# Antibody Fv substitutions against Saccharospirillum TusB

The binder covered a surface of short helices and loops on the sulfurtransferase complex subunit TusB from Saccharospirillum, where hydrophobic side chains lay among charged ones.

Target sequence: MAFLTLTQPPTPRQLALFHVWLTSEDRLLLREDARVMIWQPNPTEAQGYIRESDAQALGGERHPDWALINDADWVEMTQQQHPVVTW

Starting Fv: VH: QVQLQQSGAELAKPGASVNLSCKASGYTFTDGVIHWVKQRPGQGLEWIGYILTDTGYSSYNQQFKDKATLTADKSSSTAYMQLSRLTYEDSSVYYCARLPGTGSEEYVKSLVWGTGTTVTVSS VL: DVLMTQIPLSLPVSLGDQASISCRSSQNLLYSNGNNSLEWYLQKPGQSPKLLIYKASNRLSGVPDRFSGSGSGTDFTLKISRVEAEDLGVYYCFQSFEEPFTFGSGTKLEIK

In silico complex, binder last:
Amino acid sequence: MAFLTLTQPPTPRQLALFHVWLTSEDRLLLREDARVMIWQPNPTEAQGYIRESDAQALGGERHPDWALINDADWVEMTQQQHPVVTW
Amino acid sequence: QVQLQQSGAELAKPGASVNLSCKASGYTFTDGVIHWVKQRPGQGLEWIGYILTDTGYSSYNQQFKDKATLTADKSSSTAYMQLSRLTYEDSSVYYCARLPGTGSEEYVKSLVWGTGTTVTVSS
Amino acid sequence: DVLMTQIPLSLPVSLGDQASISCRSSQNLLYSNGNNSLEWYLQKPGQSPKLLIYKASNRLSGVPDRFSGSGSGTDFTLKISRVEAEDLGVYYCFQSFEEPFTFGSGTKLEIK
Repeated sequence: MAFLTLTQPPTPRQLALFHVWLTSEDRLLLREDARVMIWQPNPTEAQGYIRESDAQALGGERHPDWALINDADWVEMTQQQHPVVTW
Repeated sequence: QVQLQQSGAELAKPGASVNLSCKASGYTFTDGVIHWVKQRPGQGLEWIGYILTDTGYSSYNQQFKDKATLTADKSSSTAYMQLSRLTYEDSSVYYCARLPGTGSEEYVKSLVWGTGTTVTVSS
Repeated sequence: DVLMTQIPLSLPVSLGDQASISCRSSQNLLYSNGNNSLEWYLQKPGQSPKLLIYKASNRLSGVPDRFSGSGSGTDFTLKISRVEAEDLGVYYCFQSFEEPFTFGSGTKLEIK
């Protein structure tokens, strides 16, 4: 299933696409500007993740829909899932 | 000590712009988010928006999206807020702040408000 | 927008009294992990606001234990067991659950 890395908060049109494209078997990782999404529920069906270092640098209450991962978890996930997409 | 030192009082005419600064010290500037808050004389607090200091991404309260512009300069550990097309309604004290959220106990200890900058809009 | 309603707007007390301040949000601030995205601040005259309580009930290090926060979901309370002169000022609740982030209108704790 897909592993999507999101680097910016999605537009409404992108969210509509994610609603059609992503399933509960897909994974969504927040990086860069997209990290602000941790303060709100995951708007997609995908399993939501953020790296521990990225969450710590941001602050704020992390919504429980976004699971923390360490570097080992991140490497393992990128090795197991295809396609890997950076948006 | 974690500190946010804000620039001095501003006196401006209607229609002008001002640029307020917020210099951080005592923590890694790119760790976290700087919020900006407005307080009119004798009144409550209004959240303006925030900026991610590592990427420059900002988000605004819709009431302020045409009024305020947030920027950050990593080299000087300074966040800025520009207020444009000033009116008398913009006369207030403006704070920058690191506000609470999830994070380590160490992050919670770095939650601090700036010293405040008074902006007075007068003819 | 999440509306934050504080009661009372003004709370006159004598020193040594117990004080109780209410904050109600227009929507649930409780995450499924049991944390509430609700803070309490005190602004003394001529000063910047200062954090007292985060996650509804967690007292910041250095805040006296006479301050306690309670409540969950939409109803929150700040209590001061014995008011001292240094406690006077305006108290604000604040939510960071949903943008735009919002403050309560404030409660002025003042001498009777």

Structures and outcomes alike came from computation, with nothing measured at the bench. HC and LC mark the binder's heavy and light chains, each numbered sequentially, and unprefixed residues belong to the target.

Initially, CDR-H2 covered P9, E32, D33, R35 and V36, while HC V33, HC Y50 and LC F101 gathered around W39. CDR-H1 and CDR-H3 followed the stretch from Q56 to R62, and the light chain met E61, H63 and P64. Each round was compared with the parent sequence, the best design up to that point.

## Round 1: HC T55P/Y57E

The HC T55P/Y57E variant was predicted to bind far less strongly than the parent sequence. In CDR-H2, HC T55 had touched E32 and hydrogen-bonded to D33, while HC Y57 covered P9, D33 and V36. The variant could not be placed reliably. Proline lacks a hydrogen-bond donor, and glutamate near D33 may have added repulsion.

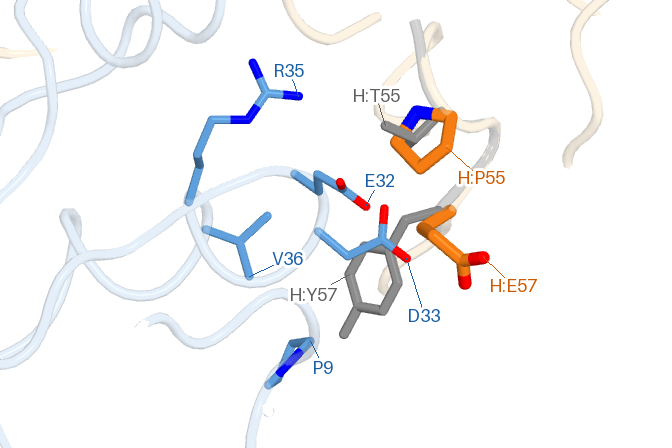
HC T55P/Y57E overlaid on the earlier pose near P9, D33 and V36, with old side chains gray, new ones orange and target residues blue. Only one of the repeated predictions is pictured each time, with dashes for its possible hydrogen bonds; the description keeps to bonds found in a majority of the models.

## Round 2: HC D54T/T55N

For HC D54T/T55N, the computed call was binding sharply down. HC D54 had formed a salt bridge with R35, which neutral threonine cannot replace, and asparagine altered the neighboring hydrogen-bond partner of D33. With no dependable pose, neither explanation could be checked.

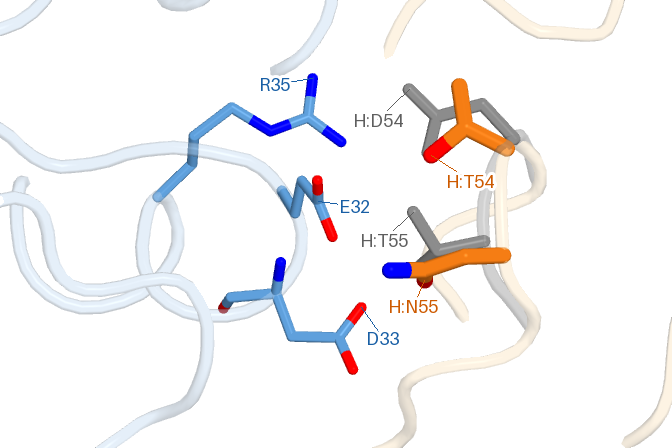
HC D54T/T55N overlaid on the earlier pose beside E32, D33 and R35.

## Round 3: HC Y50D/T55S

The HC Y50D/T55S variant showed greatly reduced predicted binding. The HC Y50 ring had rested against V36 and W39, and the new binding mode was uncertain. Serine retained a hydroxyl, so a short acid facing hydrophobic surface seemed the likelier problem, although the substitutions were not separated.

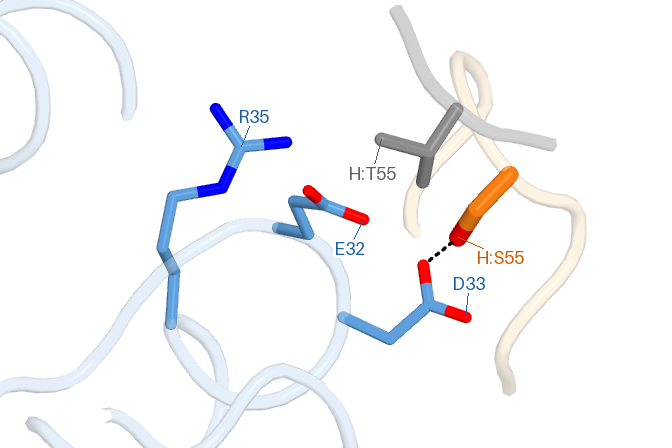
HC T55S beside E32, D33 and R35.

## Round 4: HC G101T/S104Y

No real effect on affinity was expected from HC G101T/S104Y. In CDR-H3, HC G101 had grazed G60 and E61, whereas threonine reached W39. Tyrosine gave up the HC S104 hydrogen bond to Q56 without finding a partner. Contacts from HC V33 to L58, HC T55 to E32 and LC F101 to W39 also disappeared. Gains and losses perhaps cancelled, and the parent sequence stayed.

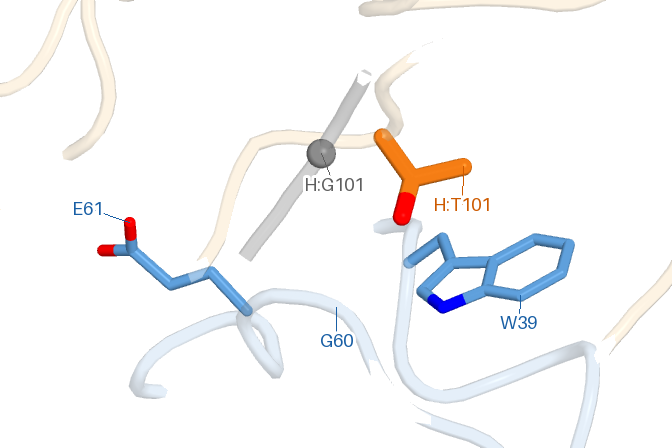
HC G101T near W39, G60 and E61, with the old binder overlaid on the new pose.

## Round 5: HC T55D/Y57R, LC K55Y

HC T55D/Y57R with LC K55Y greatly loosened the modelled hold on the target. Aspartate put negative charge where HC T55 had met E32 and D33, arginine replaced the ring over P9 and V36, and tyrosine removed the charge behind the LC K55 salt bridge to E61. Any could have contributed, and no trustworthy pose emerged.

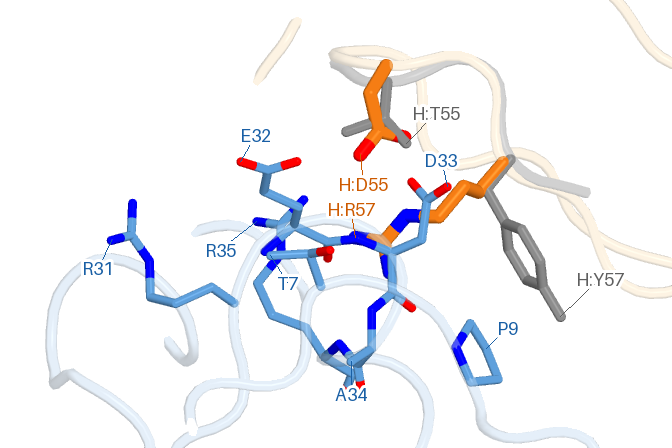
HC T55D/Y57R overlaid on the earlier pose near P9, E32 and D33.

## Round 6: HC L99Y, LC F101W

HC L99Y with LC F101W looked like an improvement in predicted binding. In CDR-L3, tryptophan kept the phenylalanine's contact with W39, possibly offering more aromatic surface. HC position 99, in CDR-H3, had no consistent contact before or after. HC T102 gained a hydrogen bond to E61, while LC N35 stopped resting against that residue. Both substitutions entered the parent sequence, their separate contributions unknown.

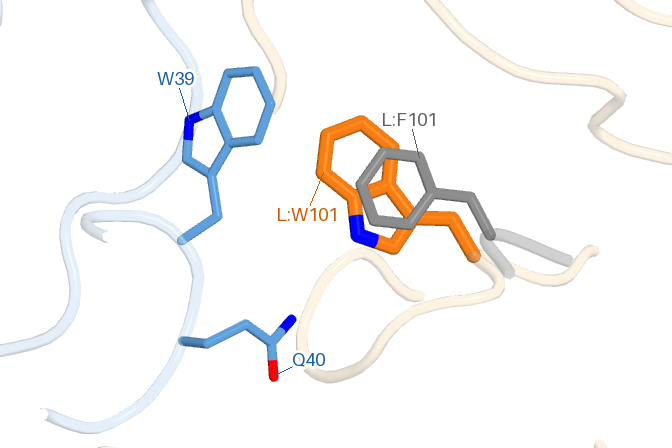
LC F101W beside W39 and Q40.

## Round 7: HC Y107S, LC S32Y

The variant combining HC Y107S and LC S32Y was predicted to bind less strongly. HC position 107 traded a faint contact with Q56 for one with G60. In CDR-L1, the new tyrosine reached H63, where serine had only brushed P64. However, LC Y31 lost E61 and P64, and LC N35 lost its hydrogen bond to E61. The added ring may have displaced its neighbors, outweighing a new HC G103 backbone bond to E61.

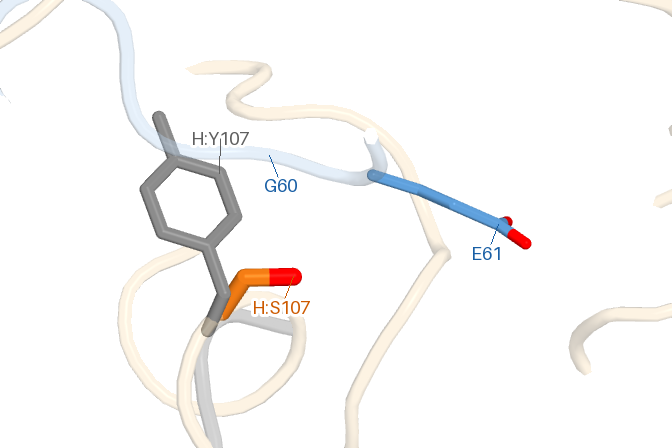
HC Y107S near G60 and E61, with the old binder overlaid on the new pose.

## Round 8: HC T55F, LC Y31K

The call for HC T55F with LC Y31K was a steep drop in computed binding. Phenylalanine removed the hydroxyl facing D33, and flexible lysine replaced a ring spread across E61, H63 and P64. Both edges of the interface had changed, and the complex could not be modelled with confidence.

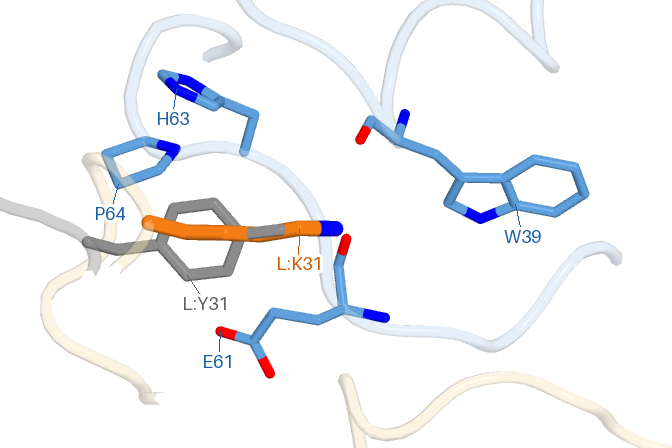
LC Y31K overlaid on the earlier pose near E61, H63 and P64.

## Round 9: HC Y57F/P100Y, LC E98Q

HC Y57F/P100Y with LC E98Q showed improved predicted binding. HC F57 still covered P9, D33 and V36, suggesting that the hydroxyl was dispensable. HC P100 had made a backbone hydrogen bond with G60; tyrosine instead lay against Q56 and A57. HC G101 gained a backbone bond with Q56, while HC T102 lost its bond to E61. LC Q98 dropped a marginal Q40 contact. A closer CDR-H3 fit along the helix was a plausible explanation, and all three substitutions were carried forward.

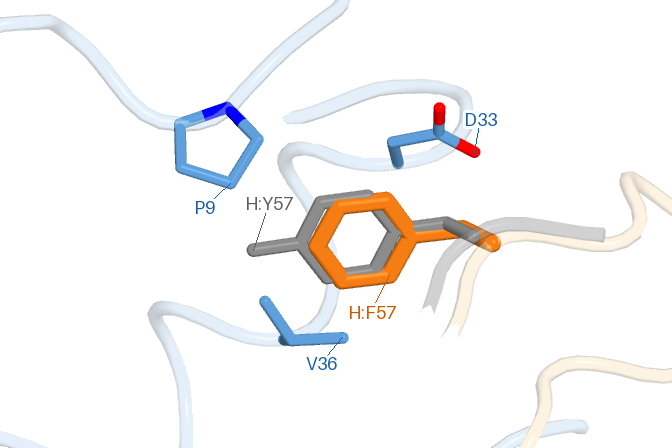
HC Y57F against P9, D33 and V36.

## Round 10: LC N33G/F97I

The expected effect of LC N33G/F97I on affinity was detrimental. Glycine lost the LC N33 contact with P64, and isoleucine skimmed Q40 and P41 where phenylalanine had skimmed W39. LC Y31 also lost E61. A salt bridge from LC K55 to E61 appeared, but apparently did not compensate for the thinner packing.

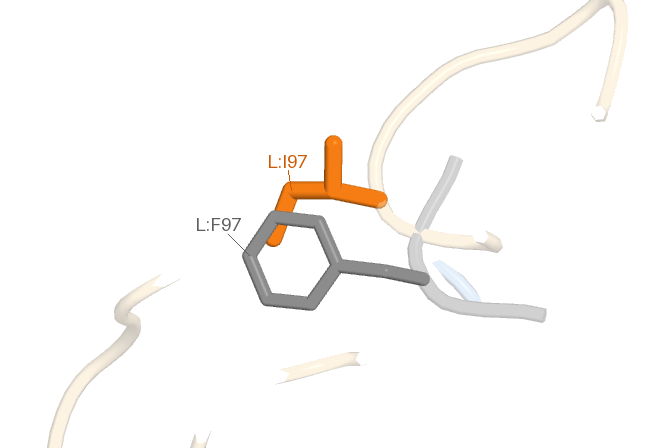
LC F97I, with no target residue close enough to be drawn.

## Round 11: HC G101L/G103H

With HC G101L/G103H, the predicted hold was looser. Leucine kept only a glancing contact with Q56 in place of the glycine's backbone hydrogen bond, and HC position 103 remained unengaged. Threonine had been tolerated at HC position 101 in round 4, but that preceded this bond, which may have required a compact residue.

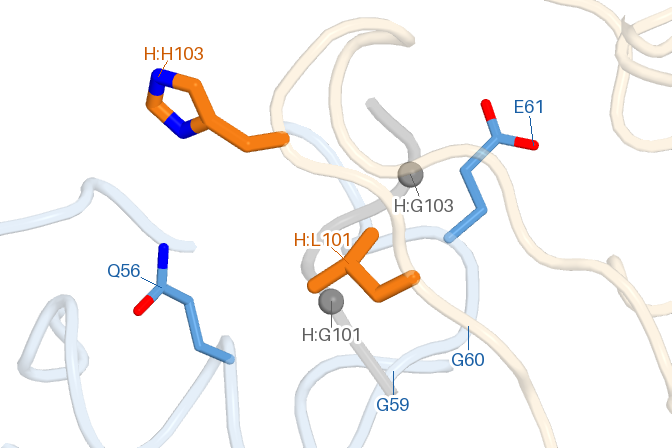
HC G101L/G103H near Q56, G59, G60 and E61.

## Round 12: HC T55Y/Y100L

HC T55Y/Y100L looked like a large step backward in modelled binding. HC Y55 leaned on E32 and D33 without the threonine's hydrogen bond. HC L100 left Q56 and A57 and scarcely reached G60. HC L52 and HC Y99 picked up contacts, but the backbone bonds from HC G32 to A57 and HC G101 to Q56 vanished, as did HC V33's contact with W39. The heavy chain seemed to have shifted off its anchors.

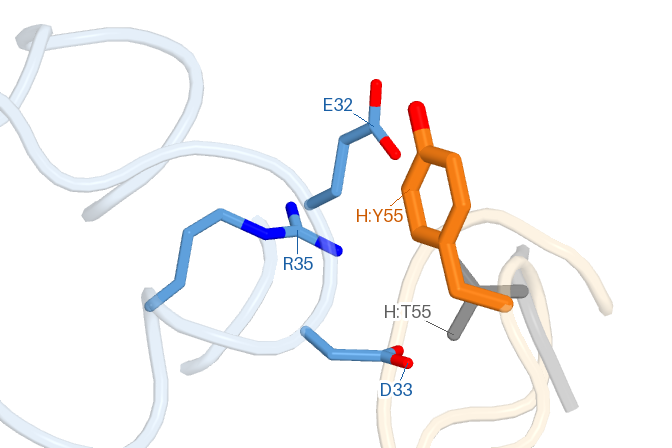
HC T55Y beside E32, D33 and R35.

## Round 13: HC Y99H/T102D, LC W101H

The variant carrying HC Y99H/T102D and LC W101H was predicted to bind more weakly. HC Y99 had by now settled against G60, and histidine moved to G59. HC D102 kept little of the threonine's packing with A55 and Q56, and LC H101 lost W39. Smaller, more polar rings and an added charge probably covered these surfaces less well.

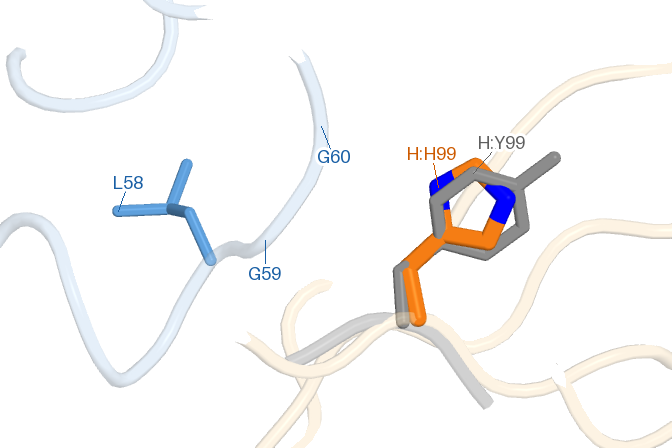
HC Y99H near L58, G59 and G60.

## Round 14: HC T55P/G101R, LC S37P

Computed binding was down for HC T55P/G101R with LC S37P. HC P55 touched E32 and D33 without the threonine's hydrogen bond, and HC R101 lost the backbone bond with Q56. LC P37 met E61 more fully than serine had. CDR-H2 gained backbone bonds to D33 and R35, which apparently could not offset losses that also included the HC D54 salt bridge and the HC G32 bond with A57.

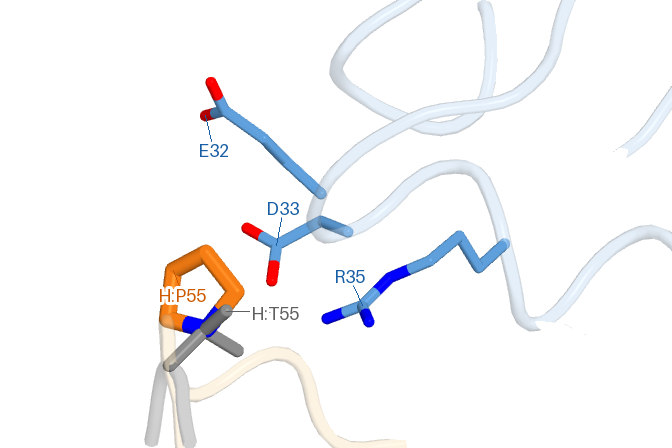
HC T55P beside E32, D33 and R35.

## Round 15: HC G103D, LC S96A

HC G103D with LC S96A showed stronger predicted binding. HC position 103 stayed clear of the target, while LC A96 brushed W39, which serine had not. HC Y99 gained G59, but LC Y31 lost E61, and LC E39 came close to that similarly charged residue. These contacts did not clearly explain the gain. Both substitutions joined the parent sequence.

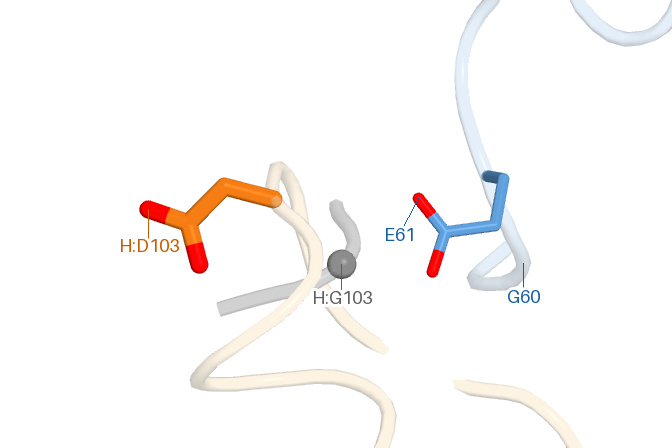
HC G103D near G60 and E61.

## Round 16: HC Y50V/T102Q

The modelled effect of HC Y50V/T102Q on affinity was unfavorable. Valine kept W39 but lost V36, probably being too short to span both. HC Q102 touched A55 instead of Q56, while HC Y99 lost G60 and HC G101 lost a backbone bond with G59. Either substitution could have been responsible.

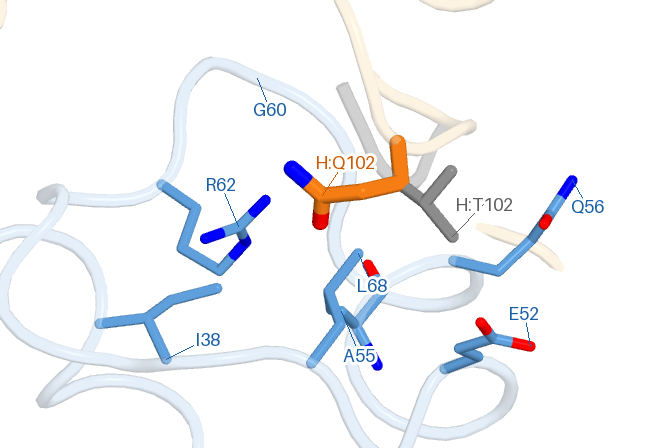
HC T102Q near A55, Q56 and G60.

## Round 17: HC L52V/T55V

HC L52V/T55V made the predicted hold much looser. HC L52 had bridged V36 and L58, a reach that valine may lack. At HC position 55, valine preserved the threonine's shape but removed the hydroxyl facing D33. No reliable pose was available to distinguish these effects.

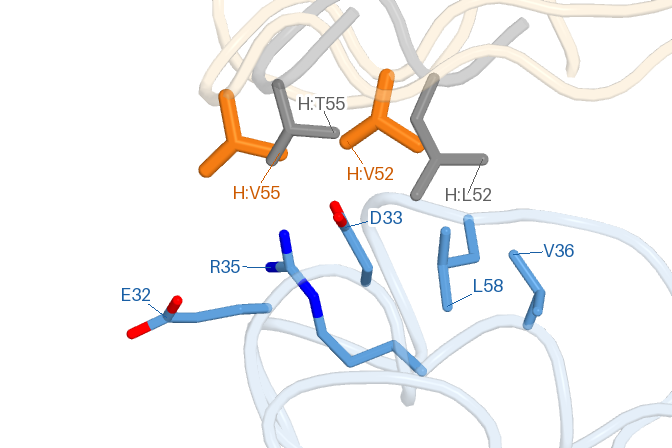
HC L52V/T55V near D33, V36 and L58.

## Round 18: HC D31I/Y50R

HC D31I/Y50R looked like a major setback for predicted binding. In CDR-H1, isoleucine only grazed A57, as aspartate had. HC R50 retained W39 but lost V36, and HC L52 lost L58. The close approach of LC E39 to E61 disappeared, yet a charge in the hydrophobic center probably cost more than this saved.

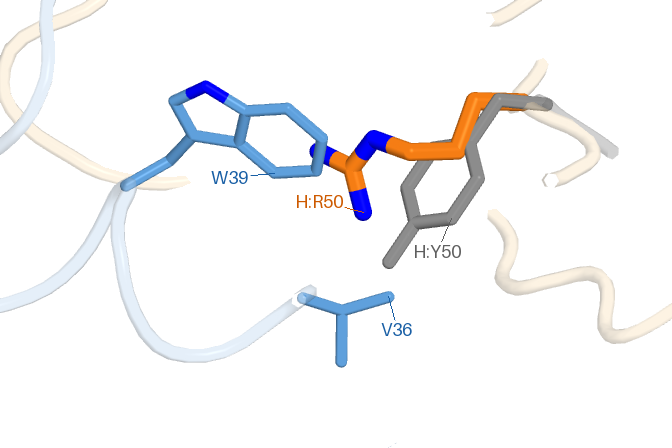
HC Y50R beside V36 and W39.

## The final design

The best design came from round 15 and carried HC Y57F/L99Y/P100Y/G103D and LC S96A/E98Q/F101W. It was predicted to bind far better than the starting Fv, with a confidently modelled interface.

Final Fv: VH: QVQLQQSGAELAKPGASVNLSCKASGYTFTDGVIHWVKQRPGQGLEWIGYILTDTGFSSYNQQFKDKATLTADKSSSTAYMQLSRLTYEDSSVYYCARYYGTDSEEYVKSLVWGTGTTVTVSS VL: DVLMTQIPLSLPVSLGDQASISCRSSQNLLYSNGNNSLEWYLQKPGQSPKLLIYKASNRLSGVPDRFSGSGSGTDFTLKISRVEAEDLGVYYCFQAFQEPWTFGSGTKLEIK

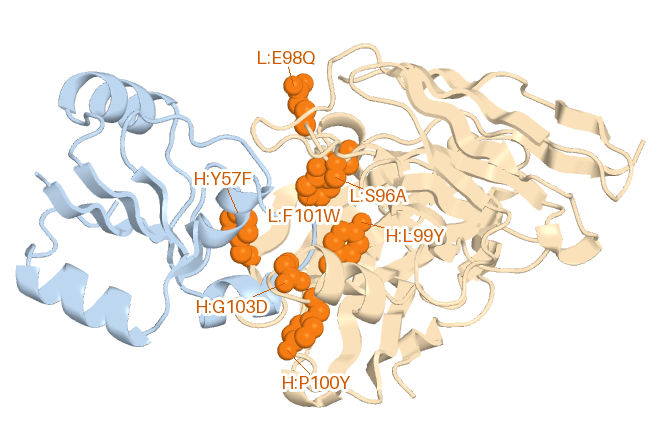
The final complex, with the target pale blue, the binder pale orange and side chains differing from the start as orange spheres.

## What this target wants

The predictions favored hydrophobic cover over P9, V36, W39 and L58, supplied by rings at HC Y50, HC F57 and LC W101 and by aliphatic HC V33 and HC L52. Beside these, they favored HC D54 pairing with R35 and HC T55 hydrogen-bonding to D33. Every variant that replaced HC T55 fared worse, even with serine or valine, although each carried other substitutions too.

Along Q56 to G60, the preferred design combined tyrosines at HC positions 99 and 100, a small threonine at HC position 102, and backbone hydrogen bonds from HC G32, HC V33 and HC G101. Polar HC S104 and HC E106 bonded to E61 and Q56 respectively, while LC Y31 covered H63 and P64 with help from LC N33.

The predictions argued against charges at HC positions 50 and 57, long side chains at HC position 101, and smaller residues around V36, W39 and P64. The like-charge pairing of LC E39 with E61 remained unresolved. Because every round combined substitutions, these single-position preferences remain inferences.